The target is an isochorismatase-like domain-containing protein from Dikarya, with this sequence: MASATSFRDLVGIPASTASPSDSVLIIIDAQNEYAEGQLKVTNAAESRKVIAGLLEKYRVANGSIVHVVHDTPDGAPVFTPGTKLAEEFDELKPKDGEAVIHKNFPGSFTKTDLQSVLDKTGKKKVVLTGYMAHVCVSTTARQADELGYDVIIPEDAVGDRDIPGVDASQLVKVSLSEIGDAFGTIIKSSSIA

The starting design is a 93-residue minibinder: PELSPEELLEEALAEYDRMTSEGLTRMQARFLMLQFNLKLGGEPAALGRALARANDRAREARSAGEIEQFRFTKSDVREVAEEVIAAWRKAQQ

Modelled complex:
């Protein structure tokens, strides 16, 4: 809301910008469970197109790209190992030279090499995309801010599902507003040049 | 009663000592220094710049390969406060 002052504004932290040359693109949990499984994200068709566009932009620029993949135990009812549902979207699968981080917790840094991978790039800006906005994206954003990175989230490159009491579009809006208030900058993907 | 910039600095350092023995998280540093800047009457932009410089120093100290938590030291707090005070004094001219 235009009348409210964010915590970042009170502290004097300016809004960040991102480009393929000064940031790392991080694609979080873009796996078929969210398109076709039990955790269907309502905007999966639209958001995955946006992520694919960003991925191509970073690839063309020889930018830094990290793919985060959520793993579950054998027999889990979601992201079931060995099934198509655990696999990344076909158009978003990693290519040689792109980092892949496997995680078992909501936050992409928890018990992973993500921090080391990011620090080797020499870049301090992270562009977070993927799913779900209120869980893995939010947790990763909060972790990244505490670790000293500048967090940027293109609002059209994340998504969520309906949960009890809240529809997906409202859930994304509120989740990103929380992040934007104190932990990072919310943009549209079109602002990444 | 109003405190001088130097008294505000010492108050912030005393609060640092009450909060931690091993360094502040990024959010703790933001809260501490926001309270300081509000009492000083300093500009948010001056605080934001000082915090960004401290953030860069802390990132560099962690260096590639480190696993330690990102932390702000008492020296970082002092430097942020001194930069903000200097900017505030310049604005008084």
């Amino acid at each position: 809301m235009a009348s409210a002052t964010s915590f970042r504004d009170l502290v004097g932290i300016p809004a960040s910008t991102a480009s393929p040359s000064d940031s790392v693109l991080i694609i979080i949990d873009a796996q078929n469970e969210y398109a076709e499984g039990q955790l269907k994200v309502t905007n999966a068709a639209e958001s995955r197109k946006v992520i694919a566009g960003l991925l191509e932009k970073y690839r063309v620029a020889n930018g830094s790209i990290v793919h985060v993949v959520h793993d579950t135990p054998d027999g889990a009812p979601v992201f079931t190992p060995g099934t198509k549902l655990a696999e990344e979207f076909d158009e978003l699968k990693p290519k040689d030279g792109e980092a892949v981080i496997h995680k078992n917790f909501p936050g992409s840094f928890t018990k992973t090499d993500l921090q080391s991978v990011l620090d080797k790039t020499g870049k301090k800006k992270v562009v977070l995309t993927g799913y779900m906005a209120h869980v893995c994206v939010s947790t990763t954003a909060r972790q990244a801010d505490e670790l000293g990175y500048d967090v940027i989230i293109p609002e059209d490159a994340v998504g969520d599902r309906d949960i009890p009491g809240v529809d997906a579009s409202q859930l994304v809006k509120v989740s990103l507003s929380e992040i934007g208030d104190a932990f990072g900058t919310i943009i549209k993907s079109s602002s990444i040049a | 009663p109003e405190l001088s910039p130097e008294e505000l600095l010492e108050e912030a350092l005393a609060e640092y000592d009450r909060m931690t023995s091993e360094g502040l998280t990024r959010m703790q540093a933001r809260f501490l220094m926001l309270q300081f800047n509000l009492k000083l009457g300093g500009e948010p932009a001056a605080l934001g710049r000082a915090l960004a410089r401290a953030n860069d120093r802390a990132r560099e100290a962690r260096s590639a390969g480190e696993i330690e938590q990102f932390r702000f030291t008492k020296s970082d707090v002092r430097e942020v406060a001194e930069e903000v005070i200097a900017a505030w004094r310049k604005a008084q001219q």

The site on the target has two parts. One is largely hydrophobic, built around Phe7, Leu10, Val11, Ile13 and Phe183. The other is more polar, combining Gln115, Asp119 and Lys124 with the stretch from Asp145 to Tyr149. The binder meets both, mainly through its second and third helices.

All structures here are models, and the effects on binding are computed estimates that no experiment has tested. Each mutant carries substitutions in the binder and is compared with the baseline, the best design so far.

What happens with R26W and R62Y? Binder Arg26 forms salt bridges with target Asp145 and Asp150, binder Arg62 forms one with target Asp119, and both hydrogen-bond to the target's backbone. Predicted binding is weaker. The tryptophan merely rests against target Asp145, while the tyrosine touches and hydrogen-bonds to target Gln115. Neutral rings probably cannot replace arginines among acidic side chains and backbone oxygens.

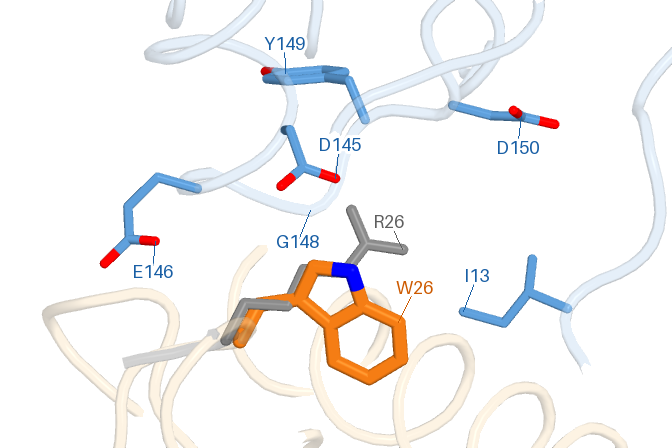
R26W is shown near target Asp145, Tyr149 and Asp150, with the old side chain gray, the new one orange and target residues blue. Only one of the repeated predictions is pictured each time, with dashes for its possible hydrogen bonds; a bond that most other predictions lack is treated as absent in the text.

How do E66D and E68Q fare? Both lie in a binder loop, where Glu66 has no lasting contact with the target and Glu68 grazes target Gln115. Predicted binding is about the same, and the baseline stays. The aspartate remains uninvolved, and the glutamine only brushes target Gln115 and Leu147, so these positions seem peripheral. Meanwhile, binder Arg59 trades its salt bridge to target Asp119 for a hydrogen bond to the backbone of target Gly148.

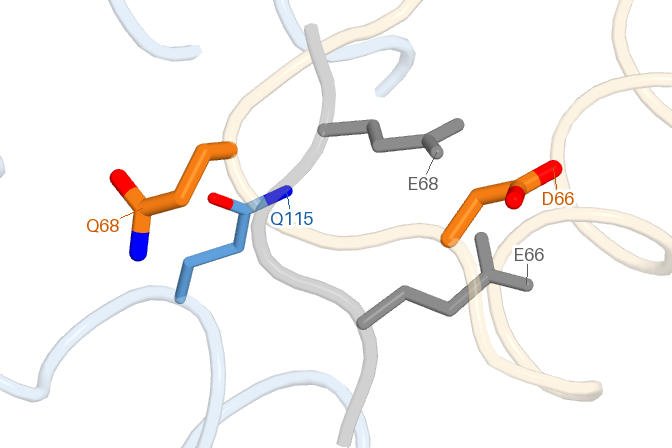
E68Q and E66D are shown with target Gln115.

What do G48T and D56W do in the third helix? Binder Gly48 makes a backbone-to-backbone hydrogen bond with target Val11, and binder Asp56 forms a salt bridge with target Lys124. The pair is expected to hurt greatly. No reliable bound arrangement emerges, so there are no new contacts to read. Threonine may crowd a close backbone approach, and tryptophan adds bulk while removing a complementary charge.

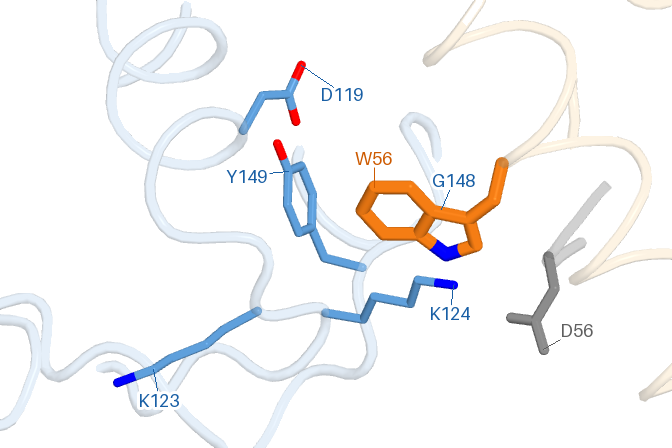
D56W is shown near target Lys124, Gly148 and Tyr149.

What follows from T25H and A45S? Binder Thr25, in a loop, leans on target Glu146, while Ala45, in the binder's third helix, skims target Gly12. This mutant is predicted to diminish binding. The histidine gains a hydrogen bond to target Glu146, and the serine stays marginal. Elsewhere, binder Arg59 loses its salt bridge to target Asp119, and binder Arg62 its packing against target Gln115, losses that may outweigh the new bond.

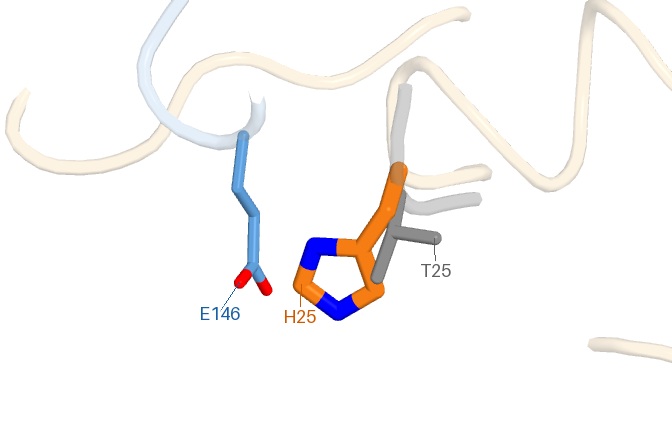
T25H is shown beside target Glu146.

How does the third helix respond to A45M and L51R? Binder Ala45 and Leu51 have only faint contact with target Gly12 and Val11, respectively. Predicted binding is much weaker, and the binder can no longer be placed with confidence. A charge beside the hydrophobic patch could be costly, as could a longer side chain at position 45, but their effects cannot be separated.

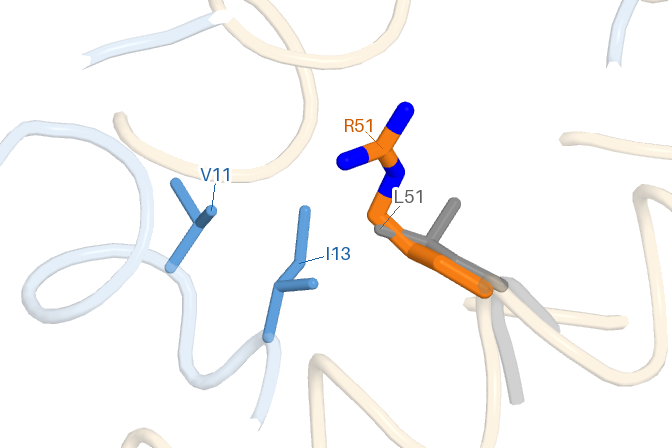
L51R is shown with target Val11 and Ile13.

What about P44S and G48A? Binder Pro44 lightly touches the target from Asp9 to Gly12, and binder Gly48 holds the backbone hydrogen bond to target Val11. These substitutions are predicted to diminish binding sharply, leaving no trustworthy model of the complex. Even a methyl group may be awkward where the backbones meet, though losing a rigid proline could also unsettle this end of the helix.

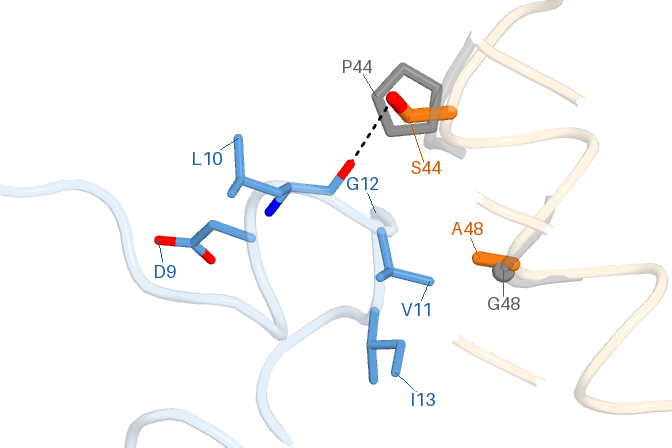
G48A and P44S are shown along the target stretch from Asp9 to Ile13.

What comes of R59M and R62M? Both arginines lie in the binder's third helix and form salt bridges with target Asp119. The first also lies against target Lys124 and Tyr149, while the second hydrogen-bonds to target Tyr149 and the backbone of target Leu147. Predicted binding is stronger, and this mutant becomes the baseline. Binder Met59 nestles against target Lys124, Gly148 and Tyr149, whereas binder Met62 hardly reaches target Gln115. Plausibly, methionine at 59 supplies packing without putting a positive charge beside the lysine, although the pair does not isolate that effect.

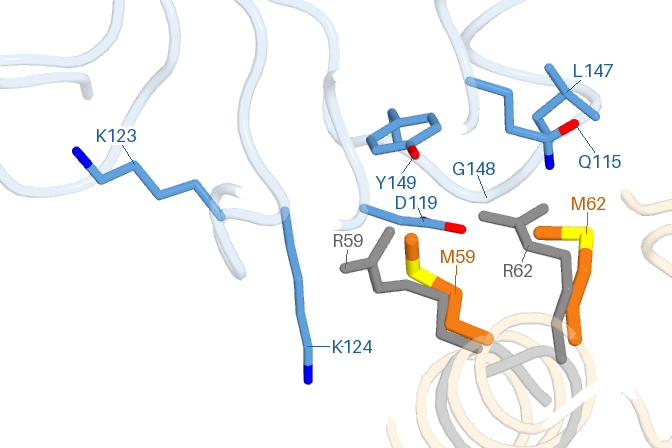
R59M and R62M are shown among target Gln115, Asp119, Lys124 and Tyr149.

Where do M62R and W88Y lead? Binder Met62 has only that glancing contact with target Gln115, and Trp88, in the binder's fourth helix, has no steady partner on the target. The pair is predicted to boost binding, and both substitutions join the baseline. The restored arginine regains its salt bridge to target Asp119, its packing against target Gln115, and its hydrogen bonds to target Leu147 and Tyr149. That network is the likeliest explanation, though binder Tyr88 might contribute from outside the interface.

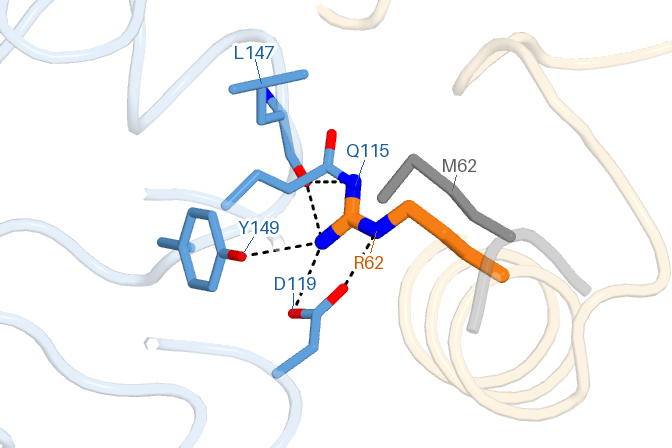
M62R is shown with target Gln115, Asp119, Leu147 and Tyr149.

What is the effect of L51Y and R62K? Binder Leu51 grazes target Val11, and binder Arg62 holds the network just described. Predicted binding is far weaker. The lysine keeps the salt bridge and hydrogen bonds but loses the packing against target Gln115, and the tyrosine settles against target Ile13. Binder Asn55 loses its hydrogen bond to target Gly148, while binder Arg30 gains one to target Ala182. The bulky ring may shift the helix, but these modest changes do not fully explain so large a drop.

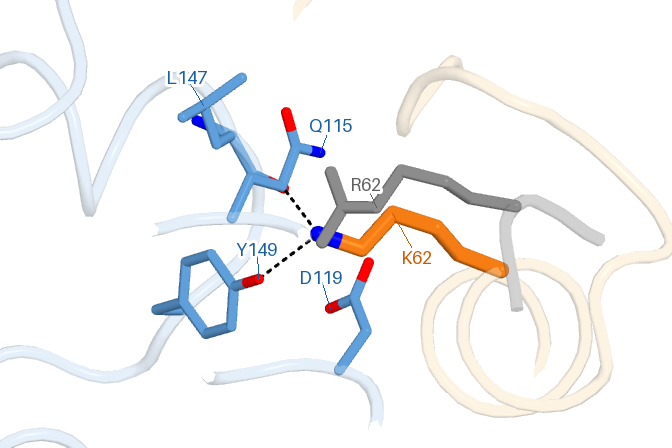
R62K is shown facing target Gln115, Asp119, Leu147 and Tyr149.

How do A29L and A45G turn out? Ala29, in the binder's second helix, has no stable target contact, and binder Ala45 skims target Gly12. This mutant is expected to help and becomes the baseline. The leucine still has no steady partner, and the glycine remains at the fringe of target Gly12. The contacts do not explain the gain, which might reflect a subtle adjustment of the binder's own helices.

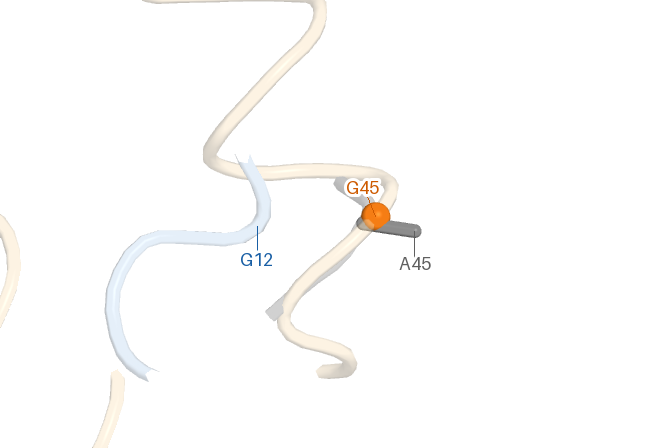
A45G is shown beside target Gly12.

What happens with M27E and G45Q? Met27, in the binder's second helix, lies against target Phe7 and Phe183, while binder Gly45 just reaches target Gly12. The pair is expected to hurt. The glutamate loses target Phe7 and only brushes Phe183, and the glutamine adds no new contact. A charged carboxylate is probably a poor replacement for methionine against aromatic rings.

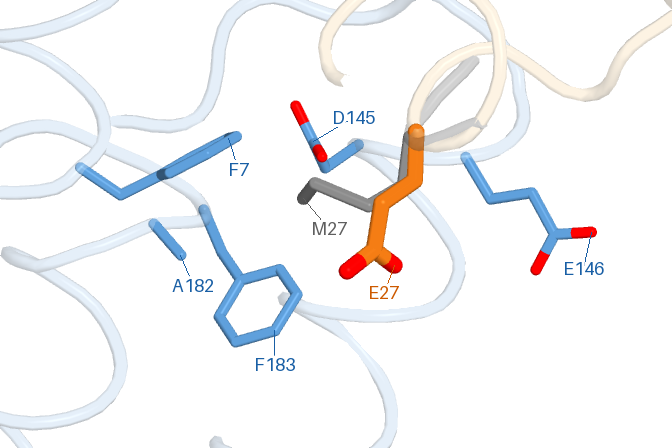
M27E is shown near target Phe7 and Phe183.

What do G48A and M59R do to this baseline? Binder Gly48 hydrogen-bonds to the backbone of target Val11, and binder Met59 covers target Lys124, Gly148 and Tyr149. Predicted binding is weaker. The alanine touches target Gly12 and Ile13 but lacks the backbone bond, and binder Arg30 slips off target Val11. The arginine at 59 loses the contact with target Tyr149 and forms no salt bridge. Either substitution could be responsible, and both possibilities agree with earlier mutants.

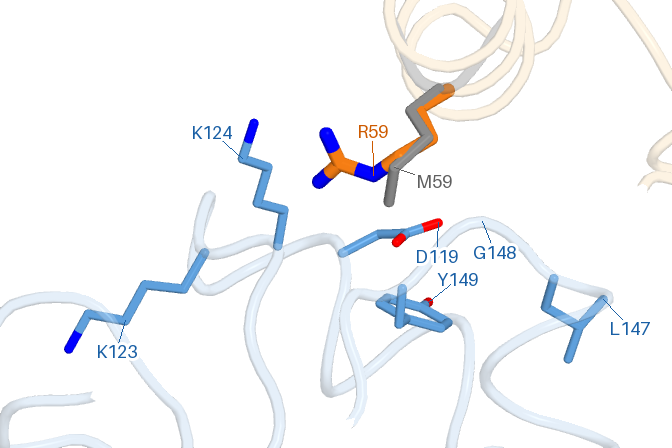
M59R is shown among target Asp119, Lys124, Gly148 and Tyr149.

How does the binder fare with R30F and N55Q? Its Arg30 lies across target Phe7, Val11 and Ile13 and forms a salt bridge with target Asp145. Its Asn55 touches target Gly148 and hydrogen-bonds to that residue's backbone. The mutant is predicted to diminish binding severely, and no dependable bound position is found. Phenylalanine cannot supply the salt bridge, and the longer glutamine may overshoot the backbone, so both are suspects.

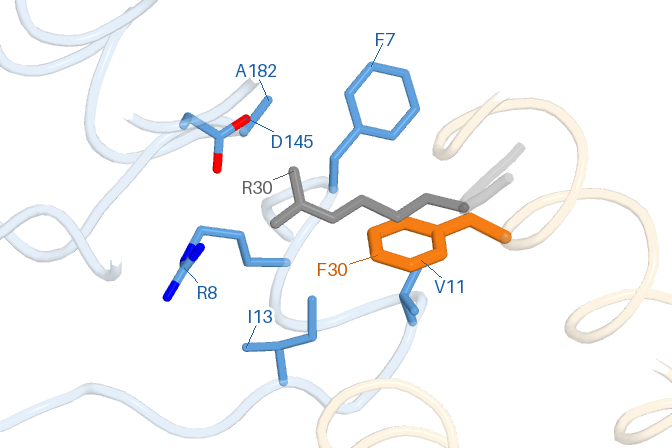
R30F is shown with target Phe7, Val11, Ile13 and Asp145.

What follows from R26H and R30Q? Both arginines of the binder form salt bridges with target Asp145, the first also gripping the nearby backbone and the second spanning the hydrophobic patch. These substitutions are expected to hurt. The histidine keeps a hydrogen bond to the backbone of target Asp145 and touches target Glu146, while the glutamine retains only target Phe7. Both salt bridges vanish, suggesting that polarity cannot stand in for arginine's charge and reach.

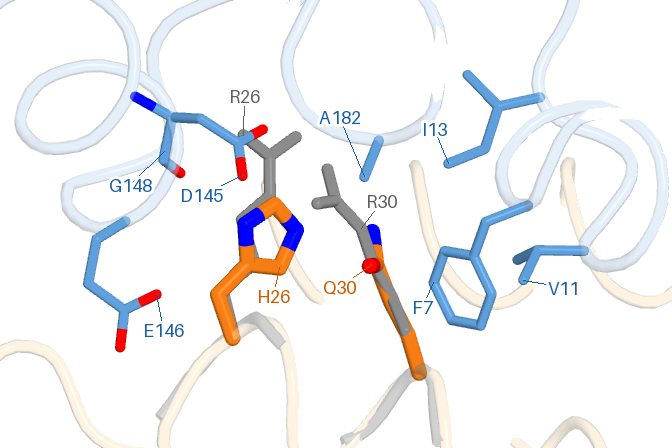
R30Q and R26H are shown near target Phe7, Asp145 and Glu146.

What about R62L and F70Y? Binder Arg62 links target Gln115, Asp119, Leu147 and Tyr149, and Phe70, in a binder loop, rests on target Leu147 and Gly148. Predicted binding is much weaker. The leucine only grazes target Gln115. The tyrosine keeps the ring's contacts and adds target Glu146, and binder Ser63 picks up a hydrogen bond to target Asp119, but these apparently cannot offset the lost arginine network. Since methionine at 62 was tolerated alongside R59M, leucine's branched shape or the tyrosine's hydroxyl may also matter.

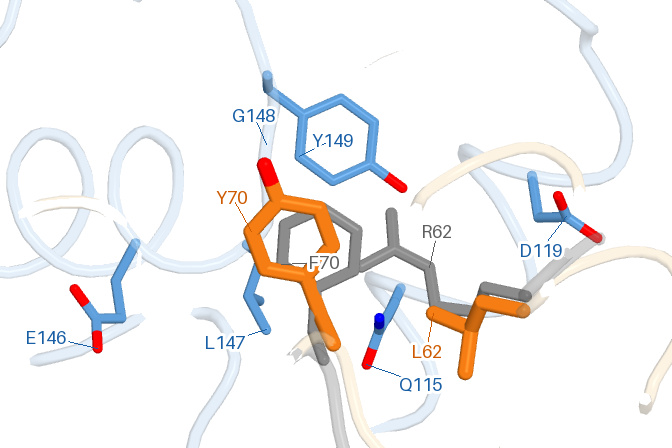
F70Y and R62L are shown with target Gln115, Asp119, Glu146 and Leu147.

The best design overall carries A29L, A45G, R59M and W88Y. Its interface is modeled with confidence, and its predicted binding is much stronger than that of the start. Its sequence is: PELSPEELLEEALAEYDRMTSEGLTRMQLRFLMLQFNLKLGGEPGALGRALARANDRAMEARSAGEIEQFRFTKSDVREVAEEVIAAYRKAQQ

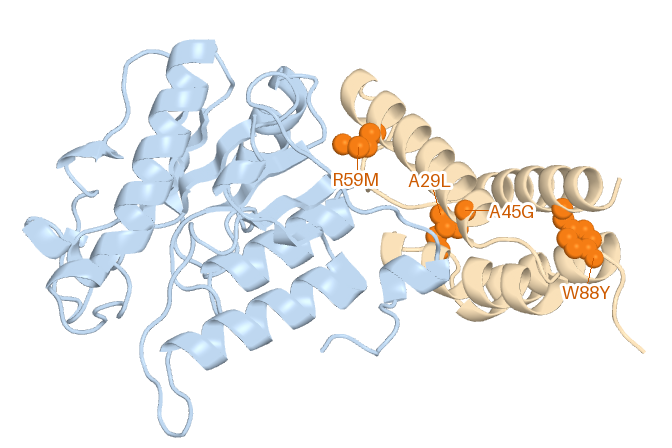
The whole final complex is shown with the target pale blue, the binder pale orange and the side chains that differ from the start as orange spheres.

On the target's hydrophobic patch, the predictions favor nonpolar side chains such as binder Met27, along with Leu34 and Leu47, which were never varied. They also favor glycine at binder position 48, where the backbone bonds to target Val11. For the acidic residues, they favor arginines: binder Arg26 and Arg30 at target Asp145, and binder Arg62 at target Asp119. Around target Lys124 and Gly148, a neutral, flexible Met59 appears to suit the binder, accompanied by its hydrogen-bonding Asn55, acidic Asp56 and aromatic Phe70.

Because the substitutions came in pairs, each single-position preference is an inference. With that caution, the predictions argue against a side chain at binder position 48, anything larger than alanine at 45, a charge at 27, a bulkier or charged residue at 51, and giving up the arginines at 26, 30 and 62.